# Pairing with a strand and covering helices on an AbrB family regulator

This site on a bacterial AbrB family transcriptional regulator poses two chemical problems. An exposed strand offers backbone groups that need hydrogen-bond partners, while neighbouring helices mix hydrophobic side chains with charged ones. Our 75-residue minibinder has to fit both.

Target sequence: MTNEITKIGKRGTVVIPAELRKQMHLKEGDLVIAENHGDGILLKPAIAMAVEKYTLERQAEFILSNAIDAEDYQHARDAVKTMGLSPDKIPHMKPKTKHVAND

Starting binder: ELLLLEVERVIVEPGGLEIEFPGGNSVRVSFIRKRIVFDIDRRRLSPEELEQIYSLALNLAEQFPGTRVRFIFRD

Predicted complex (target, then binder):
Amino acid sequence: MTNEITKIGKRGTVVIPAELRKQMHLKEGDLVIAENHGDGILLKPAIAMAVEKYTLERQAEFILSNAIDAEDYQHARDAVKTMGLSPDKIPHMKPKTKHVAND
Amino acid sequence: ELLLLEVERVIVEPGGLEIEFPGGNSVRVSFIRKRIVFDIDRRRLSPEELEQIYSLALNLAEQFPGTRVRFIFRD
Repeated sequence: MTNEITKIGKRGTVVIPAELRKQMHLKEGDLVIAENHGDGILLKPAIAMAVEKYTLERQAEFILSNAIDAEDYQHARDAVKTMGLSPDKIPHMKPKTKHVAND
Repeated sequence: ELLLLEVERVIVEPGGLEIEFPGGNSVRVSFIRKRIVFDIDRRRLSPEELEQIYSLALNLAEQFPGTRVRFIFRD
């Protein structure tokens, strides 16, 4: 069974029981997000990533230029339209083909 | 400048890793093949989620120069 007793220690520390750590694939150094769920605290596995915020236009350029073939390029164009931008107004590199997409 | 991402599971293997997110999306990074593949459930995708996915993809591409990012959208 996975129900185990653990004790809150100094400064609010708690040891996640070994069996629960194994079931959730948690290792030393891993991060968790702690959330108040009314009847208890939920710990969810998490990762941390350093990020920069880019404009929608930069994201659109990336998406369009990242396409590797005609099918991928058509999906990229559709995604840019969903973002509210016009693919034809975004400078980008197209896949190597004379017929990029035939919708 | 730090984004905390809730994950379902992280699988580490030689030359790469896979991150499974709640809701059925995943990303697989291969350092050997220099490829990052996002596997996305289109049926559960909102416009806000799509923007966030592309922002994450761009950030990953910038952190791993020389890699290609590919999206697989499942219907």

Initially, the binder's first strand runs along target P45 to V51, and its helix lies against target R58, Q59, F62 and I63. Residues belong to the binder unless assigned to the target. All structures and binding changes here are computational predictions, not laboratory measurements. Each mutant is made from the current lead and compared with it.

## 1. L3->R/L58->M

Predicted affinity is lower, so the starting design remains the lead. L3 lay against target V51, and L58 among target Y54, R58, Q59 and F62. Either replacement may disturb that packing, but the mutant cannot be placed reliably.

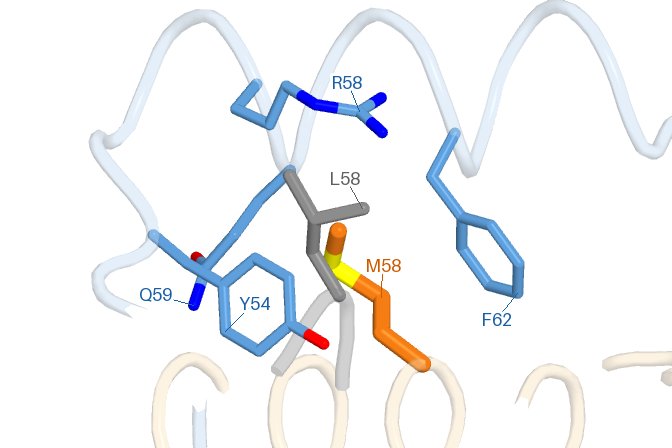
L58->M beside target Y54, R58, Q59 and F62, with the old side chain gray, the new one orange and target residues blue. The close-ups each come from a single predicted structure, whose polar contacts are dashed; the text goes by what most predictions agree on, which may be fewer bonds.

## 2. E6->L/V7->I

Computed binding goes up, and this mutant becomes the current lead. Position 6 surrenders its salt bridge to target K44, and the leucine only grazes the target strand. The pairing slides by two residues: I7 bonds to the backbone of target I47 instead of target P45, L3 to target V51, and E1 to target K53. The gain may come from this new alignment.

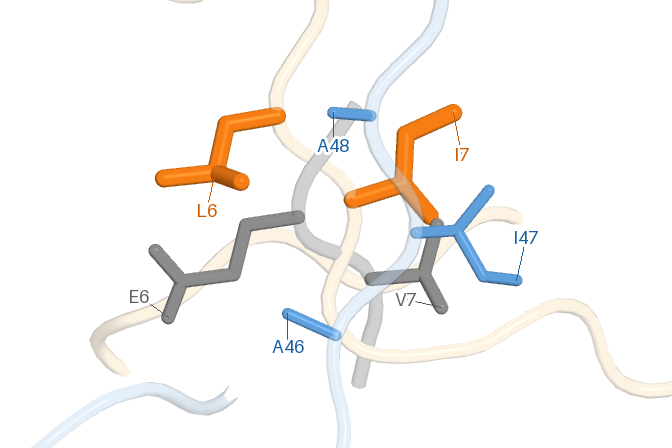
E6->L/V7->I near target A46, I47 and A48, with the old binder superimposed on the new pose.

## 3. L5->R/E51->R

This pair is predicted to be severely damaging and is dropped. L5 contacted target M49 and V51, while E51 lay near target K53. No dependable complex emerges, plausibly because one arginine brings charge to a hydrophobic patch and the other approaches a lysine.

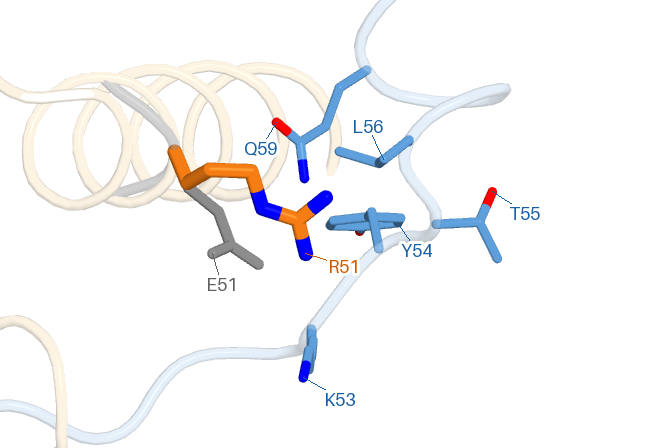
E51->R overlaid on the earlier pose, near target K53, Y54, L56 and Q59.

## 4. L3->F/F73->M

Predicted affinity is far lower, and the lead stands. F3 keeps the backbone bond to target V51 and broadens its packing. However, F73 nestled among target I63, H75, A76 and A79, whereas methionine finds no lasting contact. Vacating that patch is a likely cost.

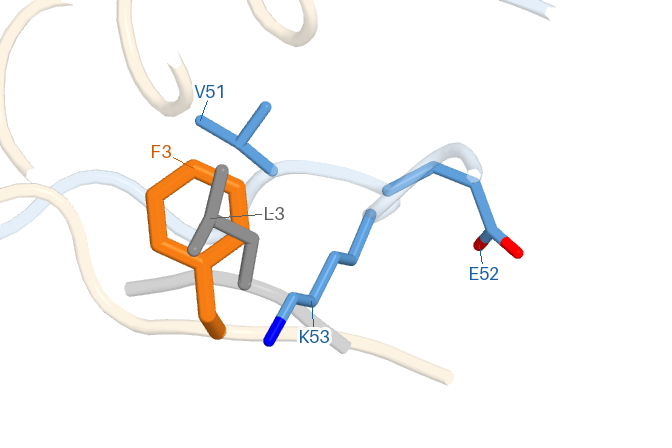
L3->F alongside target V51, E52 and K53.

## 5. R35->K/L58->G

Computed binding goes down sharply, so neither replacement is kept. R35 formed a salt bridge with target D103, which lysine could in principle retain. Glycine removes the side chain that met target Y54, R58 and F62, making it the likelier culprit, although the mutant's placement is uncertain.

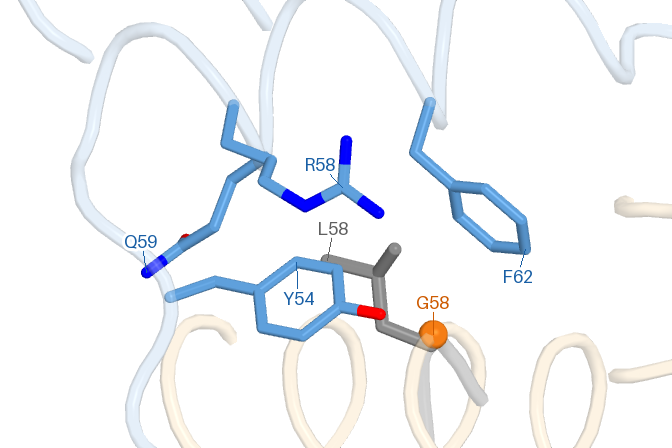
L58->G facing target Y54, R58, Q59 and F62.

## 6. L2->V/V69->I

The pair is predicted to be tolerated, without displacing the lead. V2 settles against target A50, which leucine only brushed, and E1 gains a salt bridge to target K53. I69 covers target F62 as valine did, consistent with a conservative hydrophobic exchange.

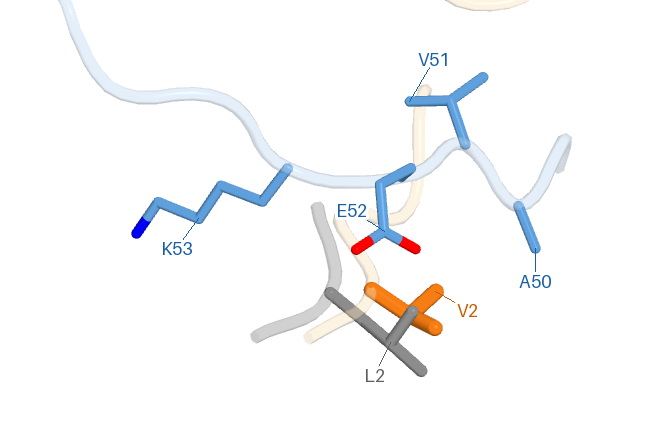
L2->V near target A50 through K53.

## 7. R42->S/N59->F

The mutant is predicted to bind worse and is set aside. Serine loses the arginine's hydrogen bond to target T82 and its packing against target D78 and A79. F59 still touches target V51 but cannot reproduce the asparagine's bond to the target E52 backbone. Either polar loss could matter.

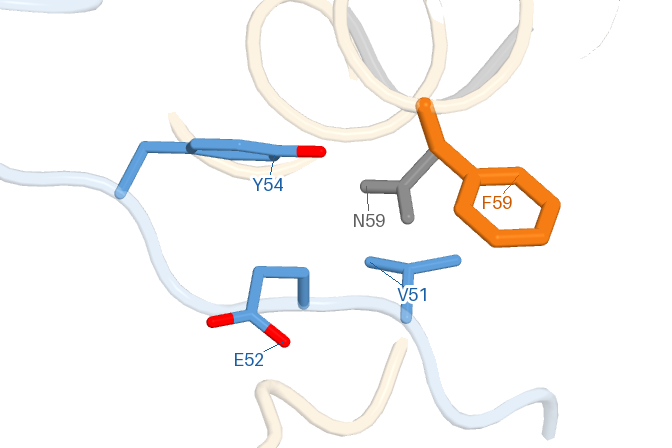
N59->F with target V51, E52 and Y54.

## 8. Y54->M/N59->R

Predicted affinity is much lower, leaving the lead unchanged. M54 retains contact with target I63 but loses target Q59. R59 gives up the bond to the target E52 backbone, and E62 loses its salt bridge to target R58. Arginine may be too long for a site that suits a short amide.

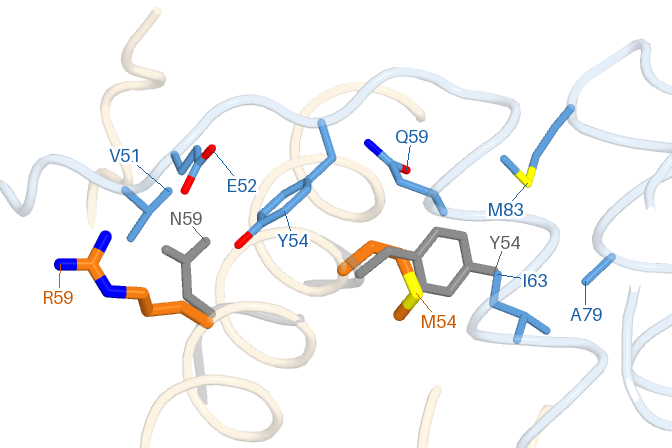
Y54->M/N59->R among target V51, E52, Y54, Q59 and I63.

## 9. A57->L/L58->R

These replacements are predicted to be highly damaging and are discarded. With no trustworthy bound arrangement, the explanation is tentative. Leucine may crowd the space where A57 skimmed target F62, while arginine puts positive charge beside target R58.

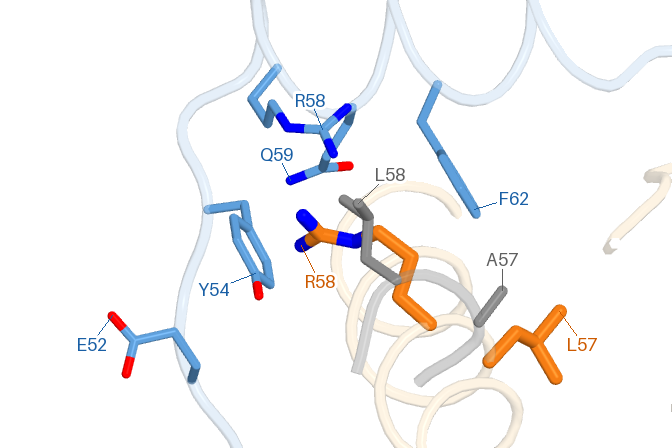
A57->L/L58->R overlaid on the earlier pose, near target Y54, R58, Q59 and F62.

## 10. E8->Q/E51->D

Computed binding is about level, so the lead stays. Q8 loses a salt bridge to target K44 but also removes a negative charge near target E35. D51 gains a salt bridge to target K53 and a hydrogen bond to target Q59. These effects may cancel.

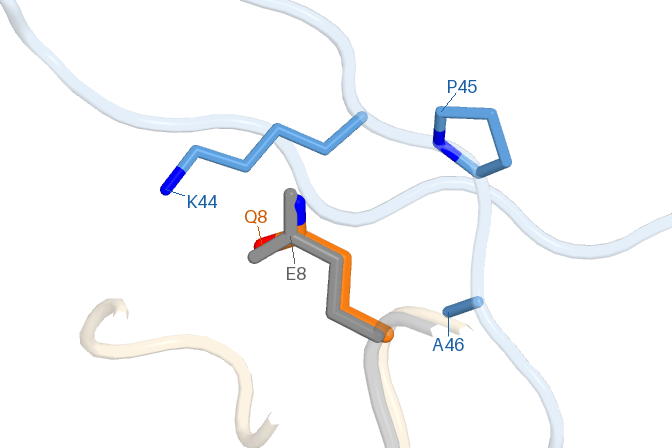
E8->Q beside target K44, P45 and A46.

## 11. L2->V/F73->I

Predicted affinity hardly moves, and the mutant is not adopted. V2 again meets target A50. I73 loses target I63 but stays against target H75, A76 and A79, with hydrogen bonds involving backbone to target D72 and H75. Unlike methionine in mutant 4, isoleucine appears able to hold this patch.

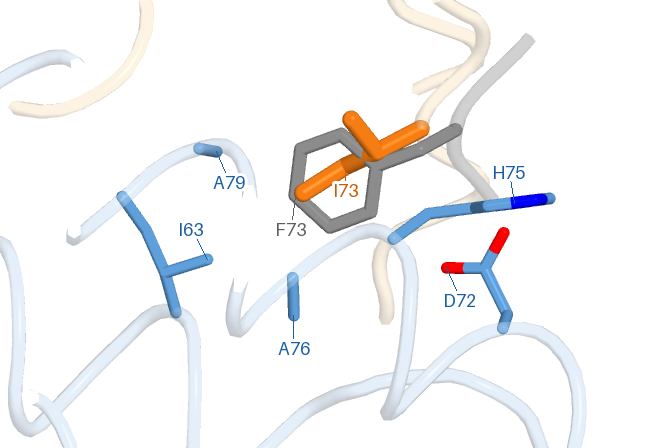
F73->I among target I63, D72, H75, A76 and A79.

## 12. A57->M/R68->L

The mutant is predicted to bind far worse and is rejected. Its position on the target is unresolved. Leucine cannot maintain the R68 salt bridge to target D103, and a second enlargement of A57 again suggests limited room near target F62, though neither effect is isolated.

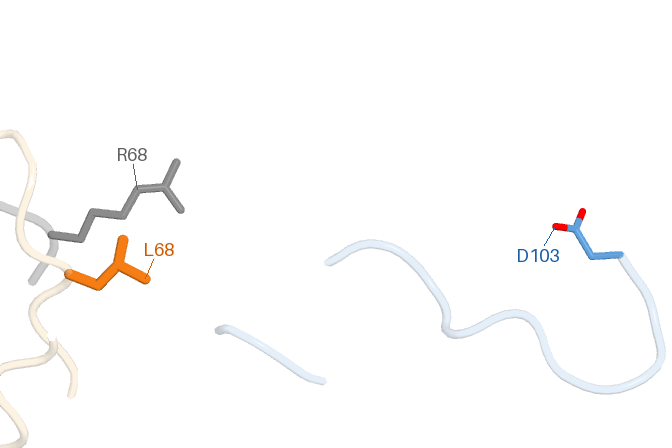
R68->L next to target D103.

## 13. L3->P/L58->I

Computed binding goes down, and the lead holds. I58 keeps the leucine's partners and adds target Q59. P3 still bonds to the target V51 backbone, but E1 loses its bond to target K53 and L5 its packing against target M49. Proline, rigid and lacking an amide hydrogen, may distort the strand.

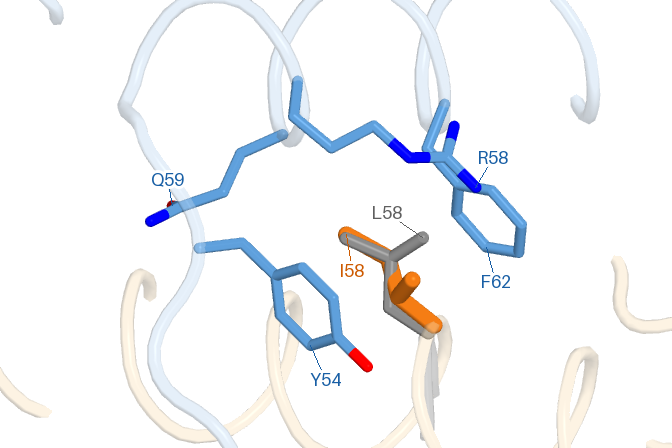
L58->I against target Y54, R58, Q59 and F62.

## 14. L2->Q/Y54->L

This combination is predicted to be tolerated but is not carried forward. Q2 packs more closely against target V51 and E52. L54 retains target Q59 and I63 and reaches target M83, while R42 loses packing against target D78 and A79. An aromatic ring seems dispensable at position 54.

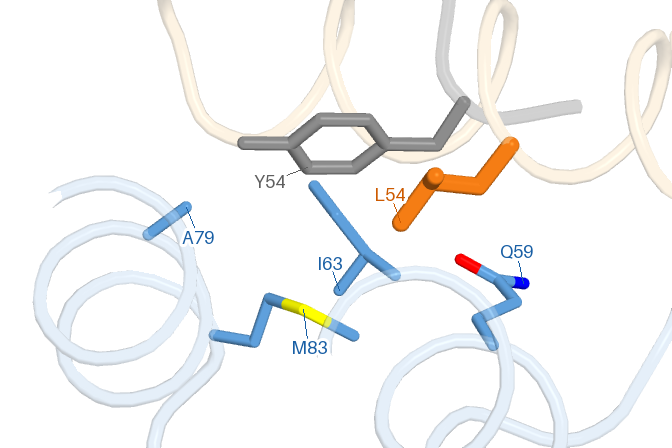
Y54->L with target Q59, I63, A79 and M83.

## 15. E8->L/L58->I

Predicted affinity is higher, making this the current lead. Position 8 trades its salt bridge to target K44, and its proximity to acidic target E35, for packing and backbone pairing with target I47. The strand realigns, so L2 now pairs with target K53 and L4 with target V51. I58 again adds target Q59. Because it also appeared in the unfavorable mutant 13, the strand change is a tempting explanation, but neither replacement is tested alone.

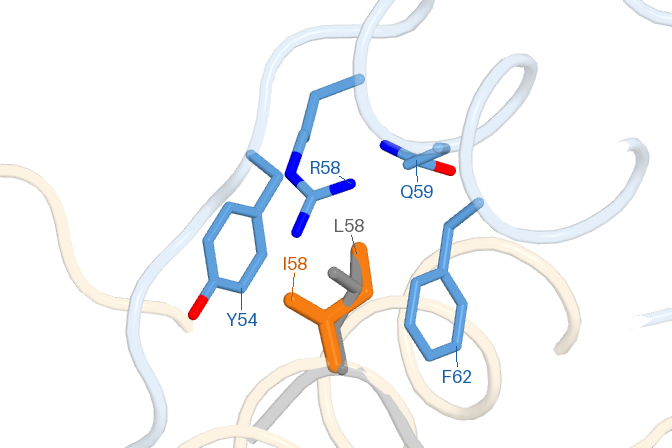
L58->I surrounded by target Y54, R58, Q59 and F62.

## 16. L6->F/R68->K

Computed binding goes down steeply, and both replacements are dropped. F6 keeps its backbone bond to target M49 and its contact with target V51, but no longer packs against that methionine. K68 loses the arginine's glancing contacts with target N102 and D103. These modest changes do not readily explain so large a fall.

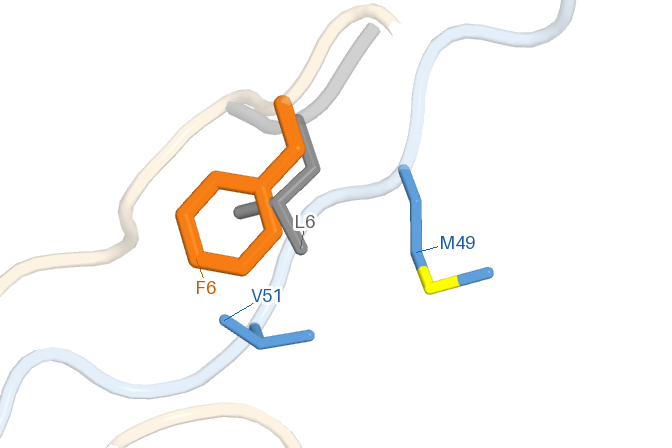
L6->F beside target M49 and V51.

## 17. S55->N/R70->K

The pair is predicted to be advantageous and joins the lead. Where serine simply rested against target Y54, N55 hydrogen-bonds to its backbone and contacts target Q59. K70 loses a hydrogen bond to target N66 but still lies against target N66 and I68. The amide's longer reach may help, although the two contributions cannot be separated.

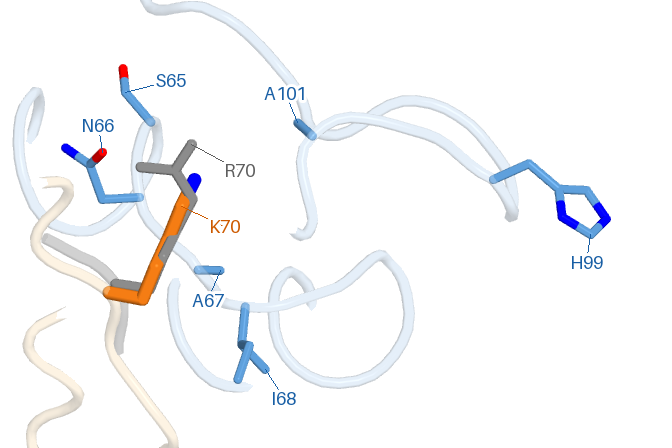
R70->K near target S65, N66, A67 and I68.

## What this target wants from a binder

Mutant 17 is the best overall, with predicted affinity far higher than the start. It carries E6->L/V7->I/E8->L/S55->N/L58->I/R70->K.

Final binder: ELLLLLILRVIVEPGGLEIEFPGGNSVRVSFIRKRIVFDIDRRRLSPEELEQIYNLAINLAEQFPGTRVKFIFRD

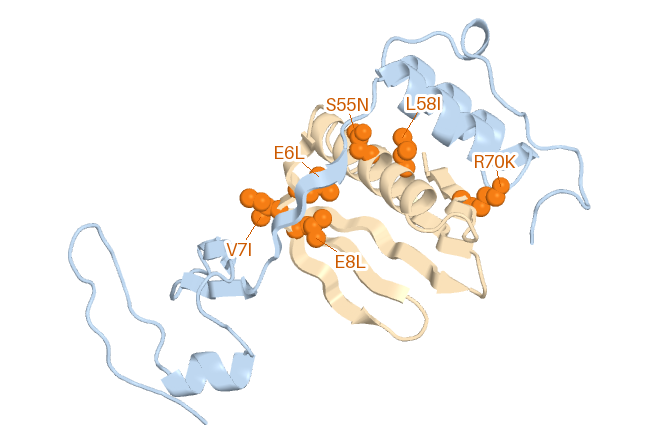
The final complex, with the target pale blue, the binder pale orange and side chains that differ from the start as orange spheres.

The predictions favor a hydrophobic edge strand, with L2, L4, L6 and L8 pairing with the backbones of target K53, V51, M49 and I47, respectively. Against the target helices, they favor a branched hydrophobic residue at 58, tyrosine or leucine at 54, and phenylalanine or isoleucine at 73, while V69 and F71 help cover target F62.

The favored polar contacts come from asparagines at 55 and 59, which bond to the target backbone, and from R42, E62 and R68, which engage target T82, R58 and D103, respectively.

The predictions argue against arginine, proline or phenylalanine at the first-strand positions where they were tried, bulk at 57, glycine or arginine at 58, methionine at 73, and giving up R42, N59 or R68. Every mutant carries two replacements, so each of these preferences remains an inference.